# CoA pyrophosphatase minibinder: substitution log

The target is a CoA pyrophosphatase from a Deltaproteobacteria bacterium.

Target sequence: MDIDFDEIERRLAALERRRIDDPSLVNAAVLVPMFRWEGKVHLLMVKRTESVEHHKGQVAFPGGICEPDDDGPVATALREAEEEIGIEPGRVKVLGIFHDTATITGFRITPVVGVVPYPYPFEPNPAEVAKLLRVPFDLFGNDELRKTNMVDIGGDRLQVDFYPFEDDTIWGASARIAGELYGFCKQEGGRR

Starting binder, the first template: RLEELLKEHAEYNAKLEQDFKDIAENEELEEEAKKRYNEHVKGMVEVQKELFKETGKMPFNPV

In silico complex, binder last:
């Protein structure tokens, strides 16, 4: 899918965001870093350093808990991305903010969609990040690869989607955010 | 304490990786494979909640 980032920025500005107003949830934000590589849109994702030998780390977007000094979720997302992967905040073109996602684990995650330069001298923090992944955005539109399961947790039913990518699996909150964002962009980008 | 939680997290992650593979590639006993996956997700959720209590940080990929 070909994406016009300026058009997505305009659509995000006009989006009636799903806002989760639940004071029991801990506020968090993630950066959804978009870039073009080899003519196609990719998402930059992070593979976590794993302390247990022979176990794979999870894949996720950079991000973390909102802090009192952050002036909104954009500030949180950019601060966490700089710490985790070394991207300067001024080098991120923020396109906008997407729908909140609540997690069963008690977080409200606000995704911040941004364009990052590529190539760029990212500095992954080796204590937290094993490597960076260039994930084709079209992965999240591949219905044959996507697997969906319903899990009953504490009386709530949770839809869990997962996407295989190389030797990794993208699932959990990261998969939900990426999948929903792909559907949003597809409505405007058309097919290629 | 923290070390034990990190070990449990890694163990659930490895079990889930095998479940993902089995669901994607093995049509035999599909319902049973999904039941294993469901139990492992439940375990991961509990470990992630305990990790947050211990560290004050959001889990890397919260469920």

Nothing here has been tested at the bench: the structures and the effects on binding are all model predictions.

## 1. Phe20→Tyr / Asn38→Leu / Lys42→Arg

For Phe20→Tyr/Asn38→Leu/Lys42→Arg, predicted binding to the target is lower, so the template stays. In the template, Phe20 on helix 1 lies against the target's Phe162, Thr169 and Trp171. Tyr20 keeps Phe162 but swaps the other two for Lys147, Pro164 and a hydrogen bond to the backbone of Leu145. On helix 2, Leu38 keeps contact with target Val151 but loses Asn38's hydrogen bond to Asn149, and Arg42 gives up Lys42's bond to the backbone of Asp152 and rests on Ile153. Lost polar partners probably contribute, but the three substitutions can't be separated.

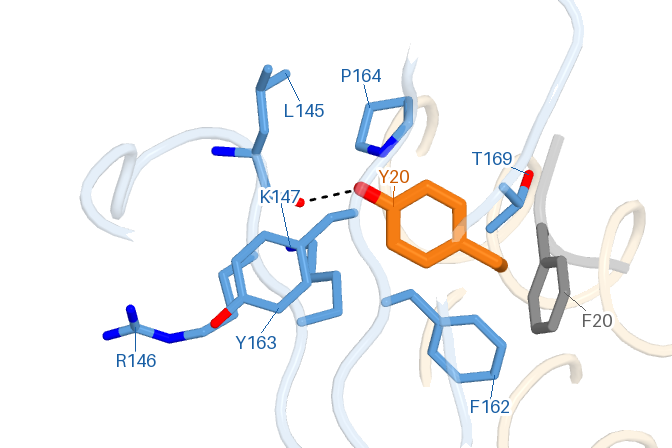
Phe20→Tyr close-up, with the old side chain in gray, the new one in orange and target residues including Leu145, Lys147, Phe162 and Thr169 in blue. Dashes in these pictures mark polar contacts in a single prediction; the discussion ignores those that don't recur across predictions.

## 2. Leu6→Gln / His9→Asn / Phe60→Tyr

The predicted affinity class for Leu6→Gln/His9→Asn/Phe60→Tyr is unaltered, and the template carries on as before. Leu6 and His9 are on helix 1. Gln6 forms a hydrogen bond with the target's Ser51, where Leu6 makes only slight contact, while Asn9 loses His9's contact with Gln58. In the C-terminal loop, Phe60 spreads over target residues Val46, Arg48, Gln58, Val59 and Ala60, and Tyr60 keeps only Arg48. That broad aromatic contact may be worth less than it looks, though a gain at Gln6 could be hiding its cost.

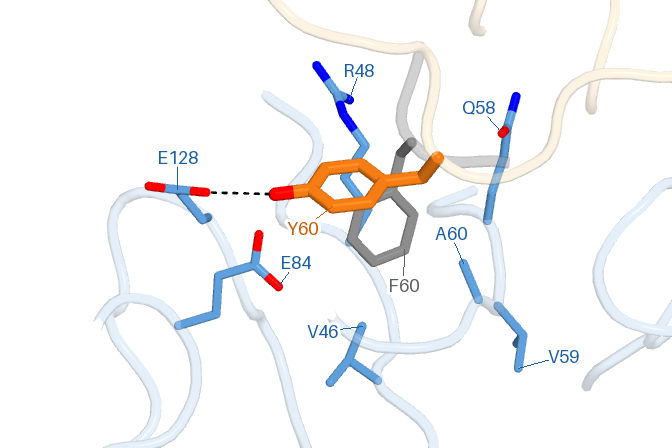
Close-up of Phe60→Tyr with target residues Val46, Arg48, Gln58, Val59 and Ala60.

## 3. Glu11→Lys / Met58→Phe / Asn61→Gln

The model expects a loss in complex formation from Glu11→Lys/Met58→Phe/Asn61→Gln, and the template is kept. Phe58 covers the same target residues as Met58: Ala28, Gly64, Ile65, Phe107 and Ile109. The larger change is next door in the loop. Asn61 bonds to Ser174 and to the backbone of Trp171 and Ser174, whereas the longer Gln61 turns to Thr103 and Thr105. Glu11, on helix 1, has little contact to lose. The lost Asn61 bonds are a plausible cause, but this mutant doesn't isolate them.

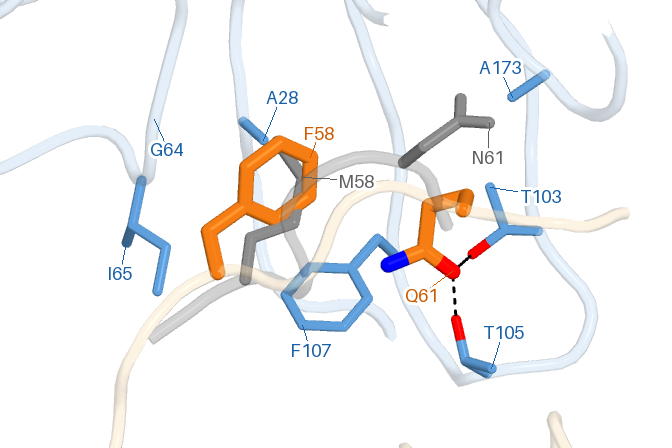
Close-up of Met58→Phe and Asn61→Gln with target residues Ala28, Ile65, Thr103, Thr105, Phe107 and Ala173.

## 4. Val41→Ile

Applied to this binder, Val41→Ile is predicted to be neutral for binding the target, so the template does not change. Val41 sits midway along helix 2, against the target's Val151. Ile41 holds that contact and also reaches Trp171. Both side chains are apolar and similar in size, which probably explains why the extra contact makes no visible difference.

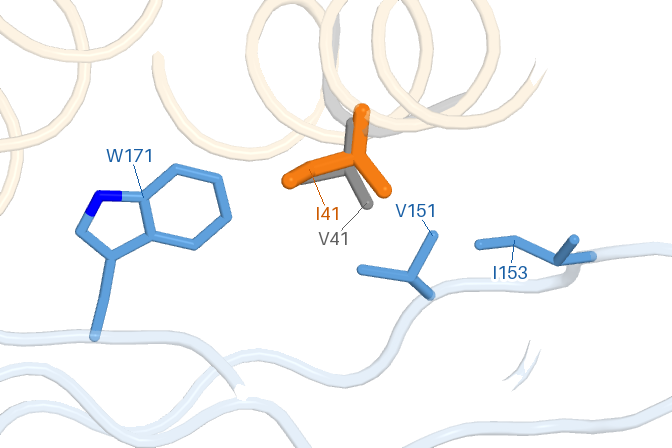
Close-up of Val41→Ile with target residues Val151, Ile153 and Trp171.

## 5. His9→Phe / Ile23→Met / Phe52→Asn

Per the model, His9→Phe/Ile23→Met/Phe52→Asn probably lowers affinity for the target by a large margin, and the template stands. Phe52, late in helix 2, lies against target residues Val26, Ile65 and Phe107; Asn52 keeps only Phe107. On helix 1, Met23 still meets Phe162, while Phe9 has less contact with Gln58 than His9 has. Putting a polar side chain among apolar residues at position 52 is the likeliest problem, although the three substitutions arrive together.

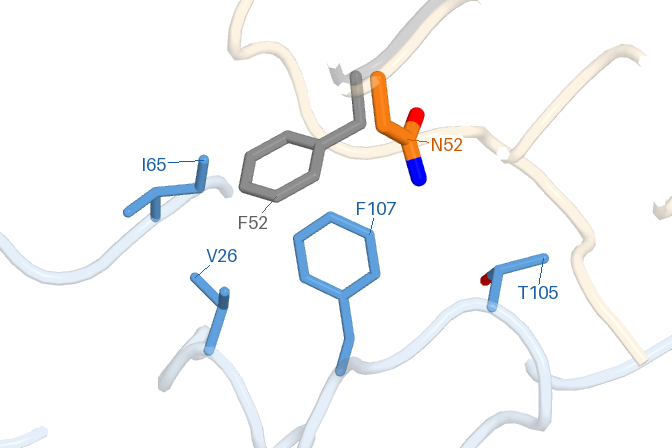
Close-up of Phe52→Asn with target residues Val26, Ile65, Thr105 and Phe107.

## 6. Lys7→Val

Variant Lys7→Val is predicted to be affinity-preserving, and the template is unchanged. Lys7 is near the start of helix 1, where it only grazes the target's Val52, and Val7 does much the same. The charge seems to matter little here, probably because the side chain is at the edge of the interface.

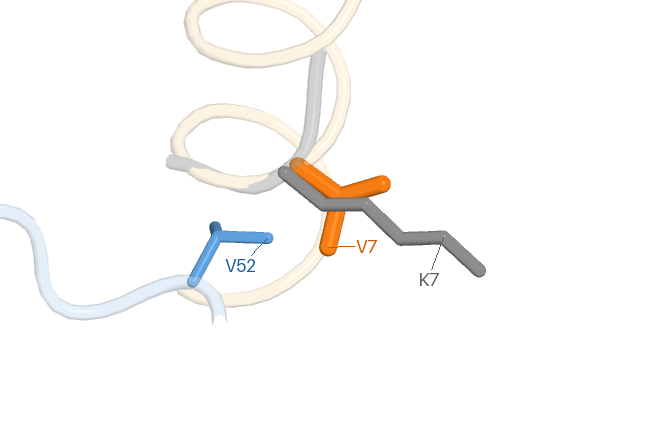
Close-up of Lys7→Val with target residue Val52.

## 7. Asn38→Gln

For Asn38→Gln, predicted binding to the target is steady, so the template remains. Asn38 on helix 2 forms a hydrogen bond with the target's Asn149 and rests on Val151. Gln38 keeps Val151 and bonds to the backbone of Met150 instead. One polar partner replaces another, which fits the flat result.

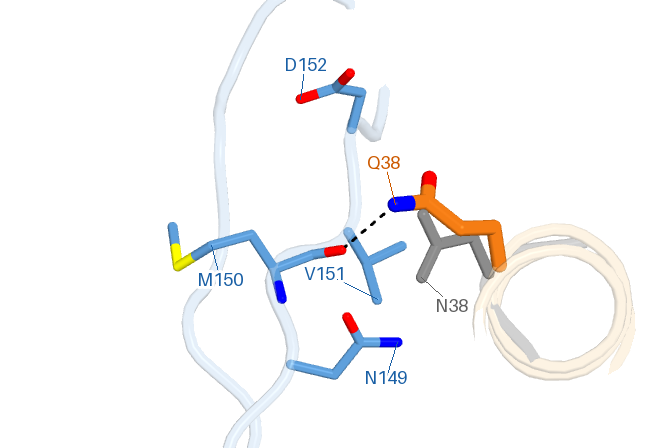
Close-up of Asn38→Gln with target residues Asn149, Met150, Val151 and Asp152.

## 8. Lys34→Arg / Asn38→His / Phe60→Pro

The predicted affinity class for Lys34→Arg/Asn38→His/Phe60→Pro is improved, and this mutant becomes the new template. On helix 2, Lys34 lies against the target's Asn149, and Arg34 instead makes a hydrogen bond to the backbone of Thr148. His38 stays on Val151 and trades the bond to Asn149 for one to the backbone of Asp152. In the loop, Pro60 keeps Arg48 but drops the rest of Phe60's broad contact. The contacts don't show which substitution brings the gain.

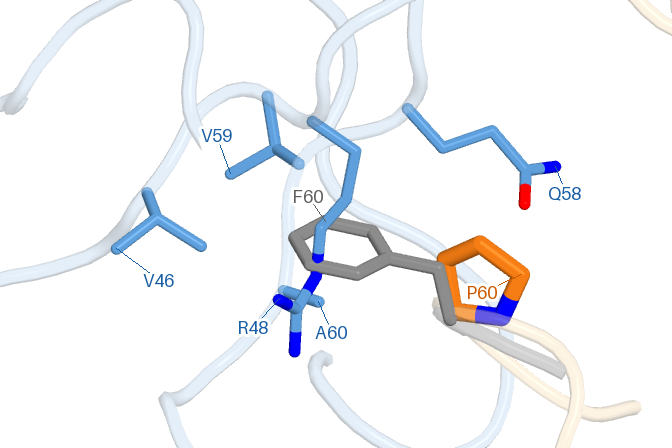
Close-up of Phe60→Pro with target residues Val46, Arg48, Gln58, Val59 and Ala60.

## 9. Val63→His

The model expects a loss in complex formation from Val63→His, so the template from mutant 8 is retained. Val63 is the binder's last residue. Its backbone pairs with that of the target's Ile104 and bonds to Arg176, while its side chain touches Ile104 and Trp171. His63 keeps the backbone bonds and Trp171 but loses the side-chain contact with Ile104. A more polar ring is probably a poorer match for this apolar spot.

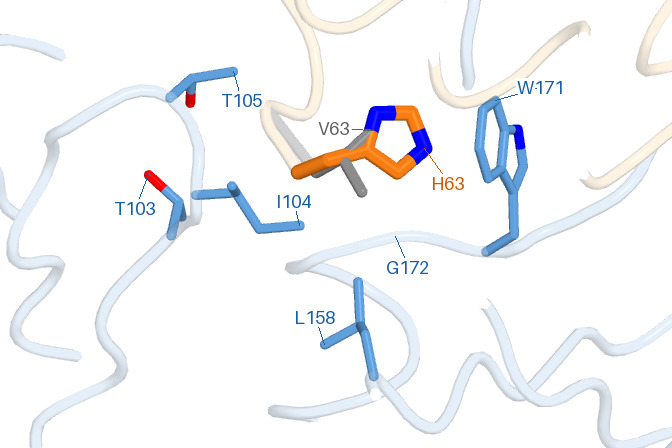
Close-up of Val63→His with target residues Thr103, Ile104, Thr105, Leu158 and Trp171.

## 10. Phe52→Ile

Applied to this binder, Phe52→Ile is predicted to be detrimental to binding the target, and the template is kept. Here Phe52 rests on the target's Val26 and Phe107, and Ile52 retains only Phe107. Ile is apolar too, so greasiness alone does not seem to be enough; the size of the aromatic ring probably counts.

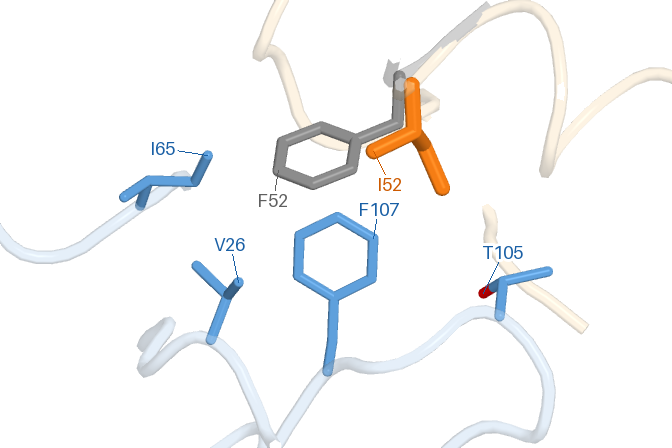
Close-up of Phe52→Ile with target residues Val26, Ile65, Thr105 and Phe107.

## 11. Ala24→Lys

Per the model, Ala24→Lys probably lowers affinity for the target severely, so the template stays. Ala24, on helix 1, makes only light contact with the target's Lys147. With Lys24 the model can no longer place the binder on the target with any certainty, so there are no new contacts to interpret. A second positive charge beside Lys147 is a likely reason.

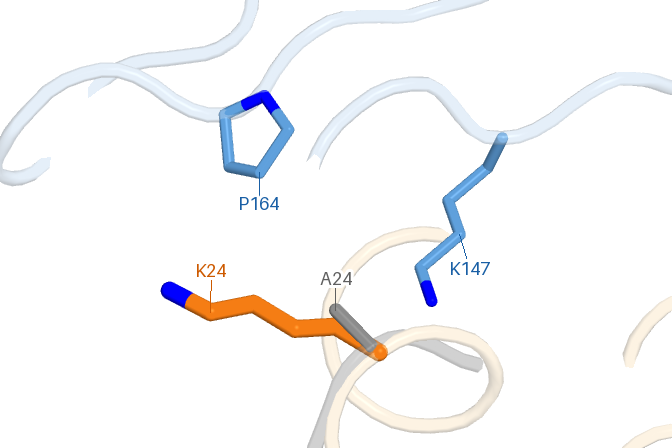
Close-up of Ala24→Lys with target residues Lys147 and Pro164.

## 12. Leu6→Asp / Glu11→Gln / Glu17→Ser

Variant Leu6→Asp/Glu11→Gln/Glu17→Ser is predicted to be affinity-lowering, and the template is unchanged. All three residues are on helix 1. Asp6 sits against the target's Ser51, and Gln11 loses Glu11's faint contact with His55. Glu17 lies against Lys56, a contact that nearly vanishes with Ser17. Losing a negative charge beside that lysine may hurt, but the mutant can't assign the blame.

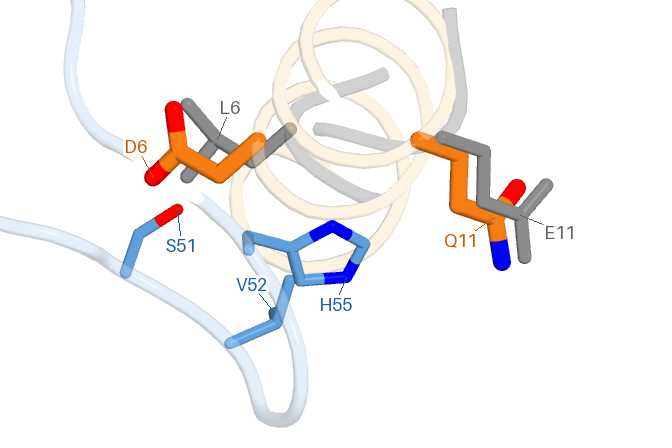
Close-up of Leu6→Asp and Glu11→Gln with target residues Ser51, Val52 and His55.

## 13. Tyr37→Met

For Tyr37→Met, predicted binding to the target is higher, and this mutant becomes the new template. Tyr37 on helix 2 touches the target's Asn149 and Val160. Met37 keeps both and adds Phe162. Elsewhere, His9 regains Gln58 and Glu17 forms a hydrogen bond with Thr169. An apolar side chain without the tyrosine hydroxyl probably suits Val160 and Phe162 better.

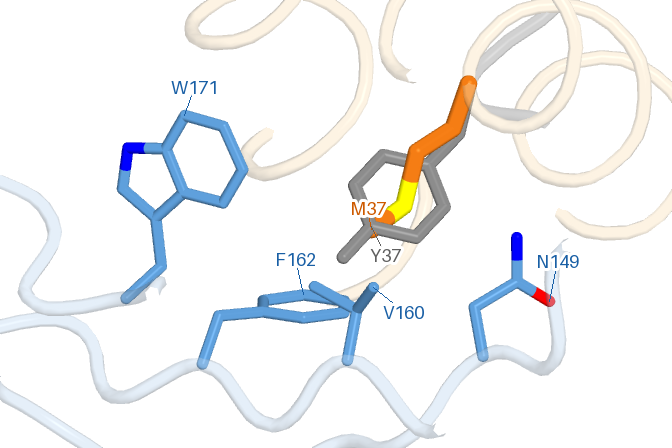
Close-up of Tyr37→Met with target residues Asn149, Val160, Phe162 and Trp171.

## 14. Met44→Leu / Lys57→Asp / Pro60→Thr

The predicted affinity class for Met44→Leu/Lys57→Asp/Pro60→Thr is compromised, so the template from mutant 13 is kept. Leu44, on helix 2, settles more firmly on the target's Trp171 than Met44 does. In the loop, Asp57 has the same slight contact with Ile65 as Lys57, and Thr60 adds Gln58 to Arg48. The local contacts hold or grow, so they don't explain the loss; bonds and contacts missing elsewhere, such as Asn13's bond to the Lys56 backbone, may be part of it.

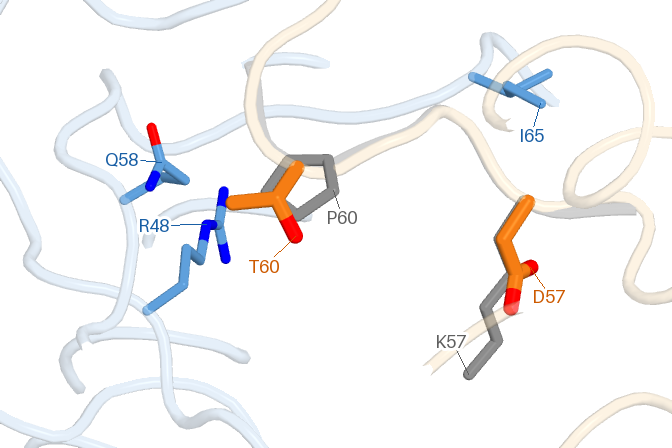
Close-up of Lys57→Asp and Pro60→Thr with target residues Arg48, Gln58 and Ile65.

## 15. Glu11→Ser / Ile23→Asp / Pro60→Leu

The model expects a heavy loss in complex formation from Glu11→Ser/Ile23→Asp/Pro60→Leu, and the template stands. Ile23 on helix 1 rests on the target's Lys147 and Phe162. Asp23 stays by Lys147 but leaves Phe162. Leu60 touches Arg48 just as Pro60 does, and Ser11 loses only a faint contact. A charged side chain in place of an apolar one beside Phe162 is the likeliest culprit, though it is not tested alone.

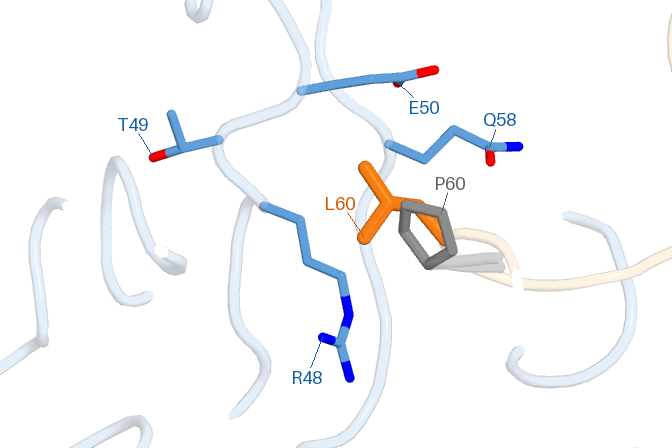
Close-up of Pro60→Leu with target residues Arg48, Thr49, Glu50 and Gln58.

## 16. His38→Asn

Applied to this binder, His38→Asn is predicted to be neutral for binding the target, so the template does not change. This restores the starting residue at position 38. Asn38 keeps the contact with the target's Val151 and the hydrogen bond to the backbone of Asp152, losing only His38's side-chain contact with Asp152. With the polar bond intact, a steady result is unsurprising.

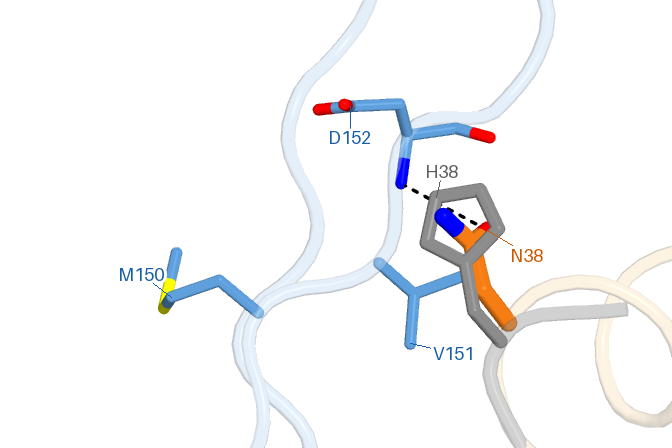
Close-up of His38→Asn with target residues Met150, Val151 and Asp152.

## 17. His9→Gly / Ala10→Ile / Val63→Thr

Per the model, His9→Gly/Ala10→Ile/Val63→Thr probably lowers affinity for the target, and the template is retained. On helix 1, Gly9 loses the target's Gln58, and Ile10 keeps Val52 but not His55. At the C-terminus, Thr63 preserves the backbone bonds and Ile104 but loses Trp171. Thr is more polar than Val, which may weaken this apolar contact, but the three effects are entangled.

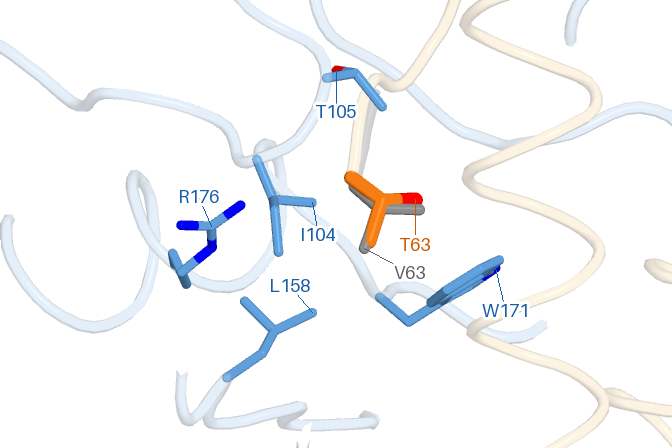
Close-up of Val63→Thr with target residues Ile104, Thr105, Leu158, Trp171 and Arg176.

## Final design

The best design is mutant 13, which carries Lys34→Arg, Tyr37→Met, Asn38→His and Phe60→Pro. Its predicted binding is far better than the starting binder's.

Final sequence: RLEELLKEHAEYNAKLEQDFKDIAENEELEEEARKRMHEHVKGMVEVQKELFKETGKMPPNPV

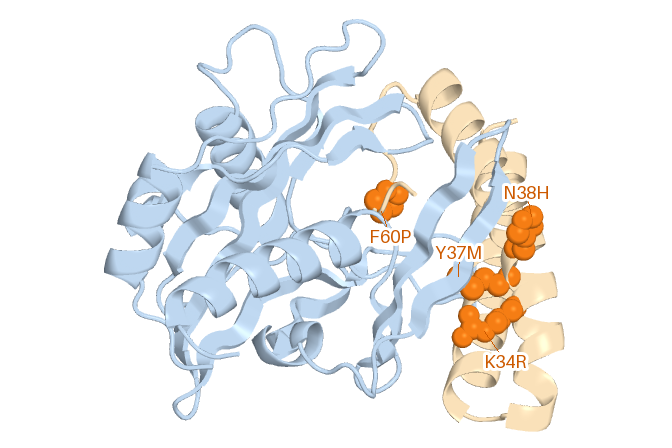
The whole final complex, with the target in pale blue, the binder in pale orange and the side chains that differ from the start as orange spheres.

## What this target wants from a binder

The predictions favor an apolar core with polar contacts around it. Position 52 has the clearest demand: a large aromatic side chain against the target's Val26, Ile65 and Phe107. Ile alone is worse there, and Asn appears in a much worse trio. Position 63 favors Val against Ile104 and Trp171; His alone is worse, and Thr falls within a losing trio.

On helix 1, Phe20 and Ile23 face the target's Phe162 and are best left apolar, though their replacements were only tried in company. Position 24 should stay small and uncharged, since Lys there, beside Lys147, is predicted to be ruinous.

On helix 2, position 37 prefers Met to Tyr against Val160 and Phe162. Position 38 accepts Asn, Gln or His, all of which can form a hydrogen bond; Leu, which cannot, appears only in a losing trio. Position 41 takes Val or Ile equally, and position 7, at the edge on helix 1, is just as tolerant.

Arg34 and Pro60 arrive in a winning trio, so their separate value is unknown. At position 60, Tyr is tolerated in the first template, while Thr and Leu occur only in losing groups. Asn61 and Glu17 also look worth keeping for their polar contacts, but neither has been tested alone.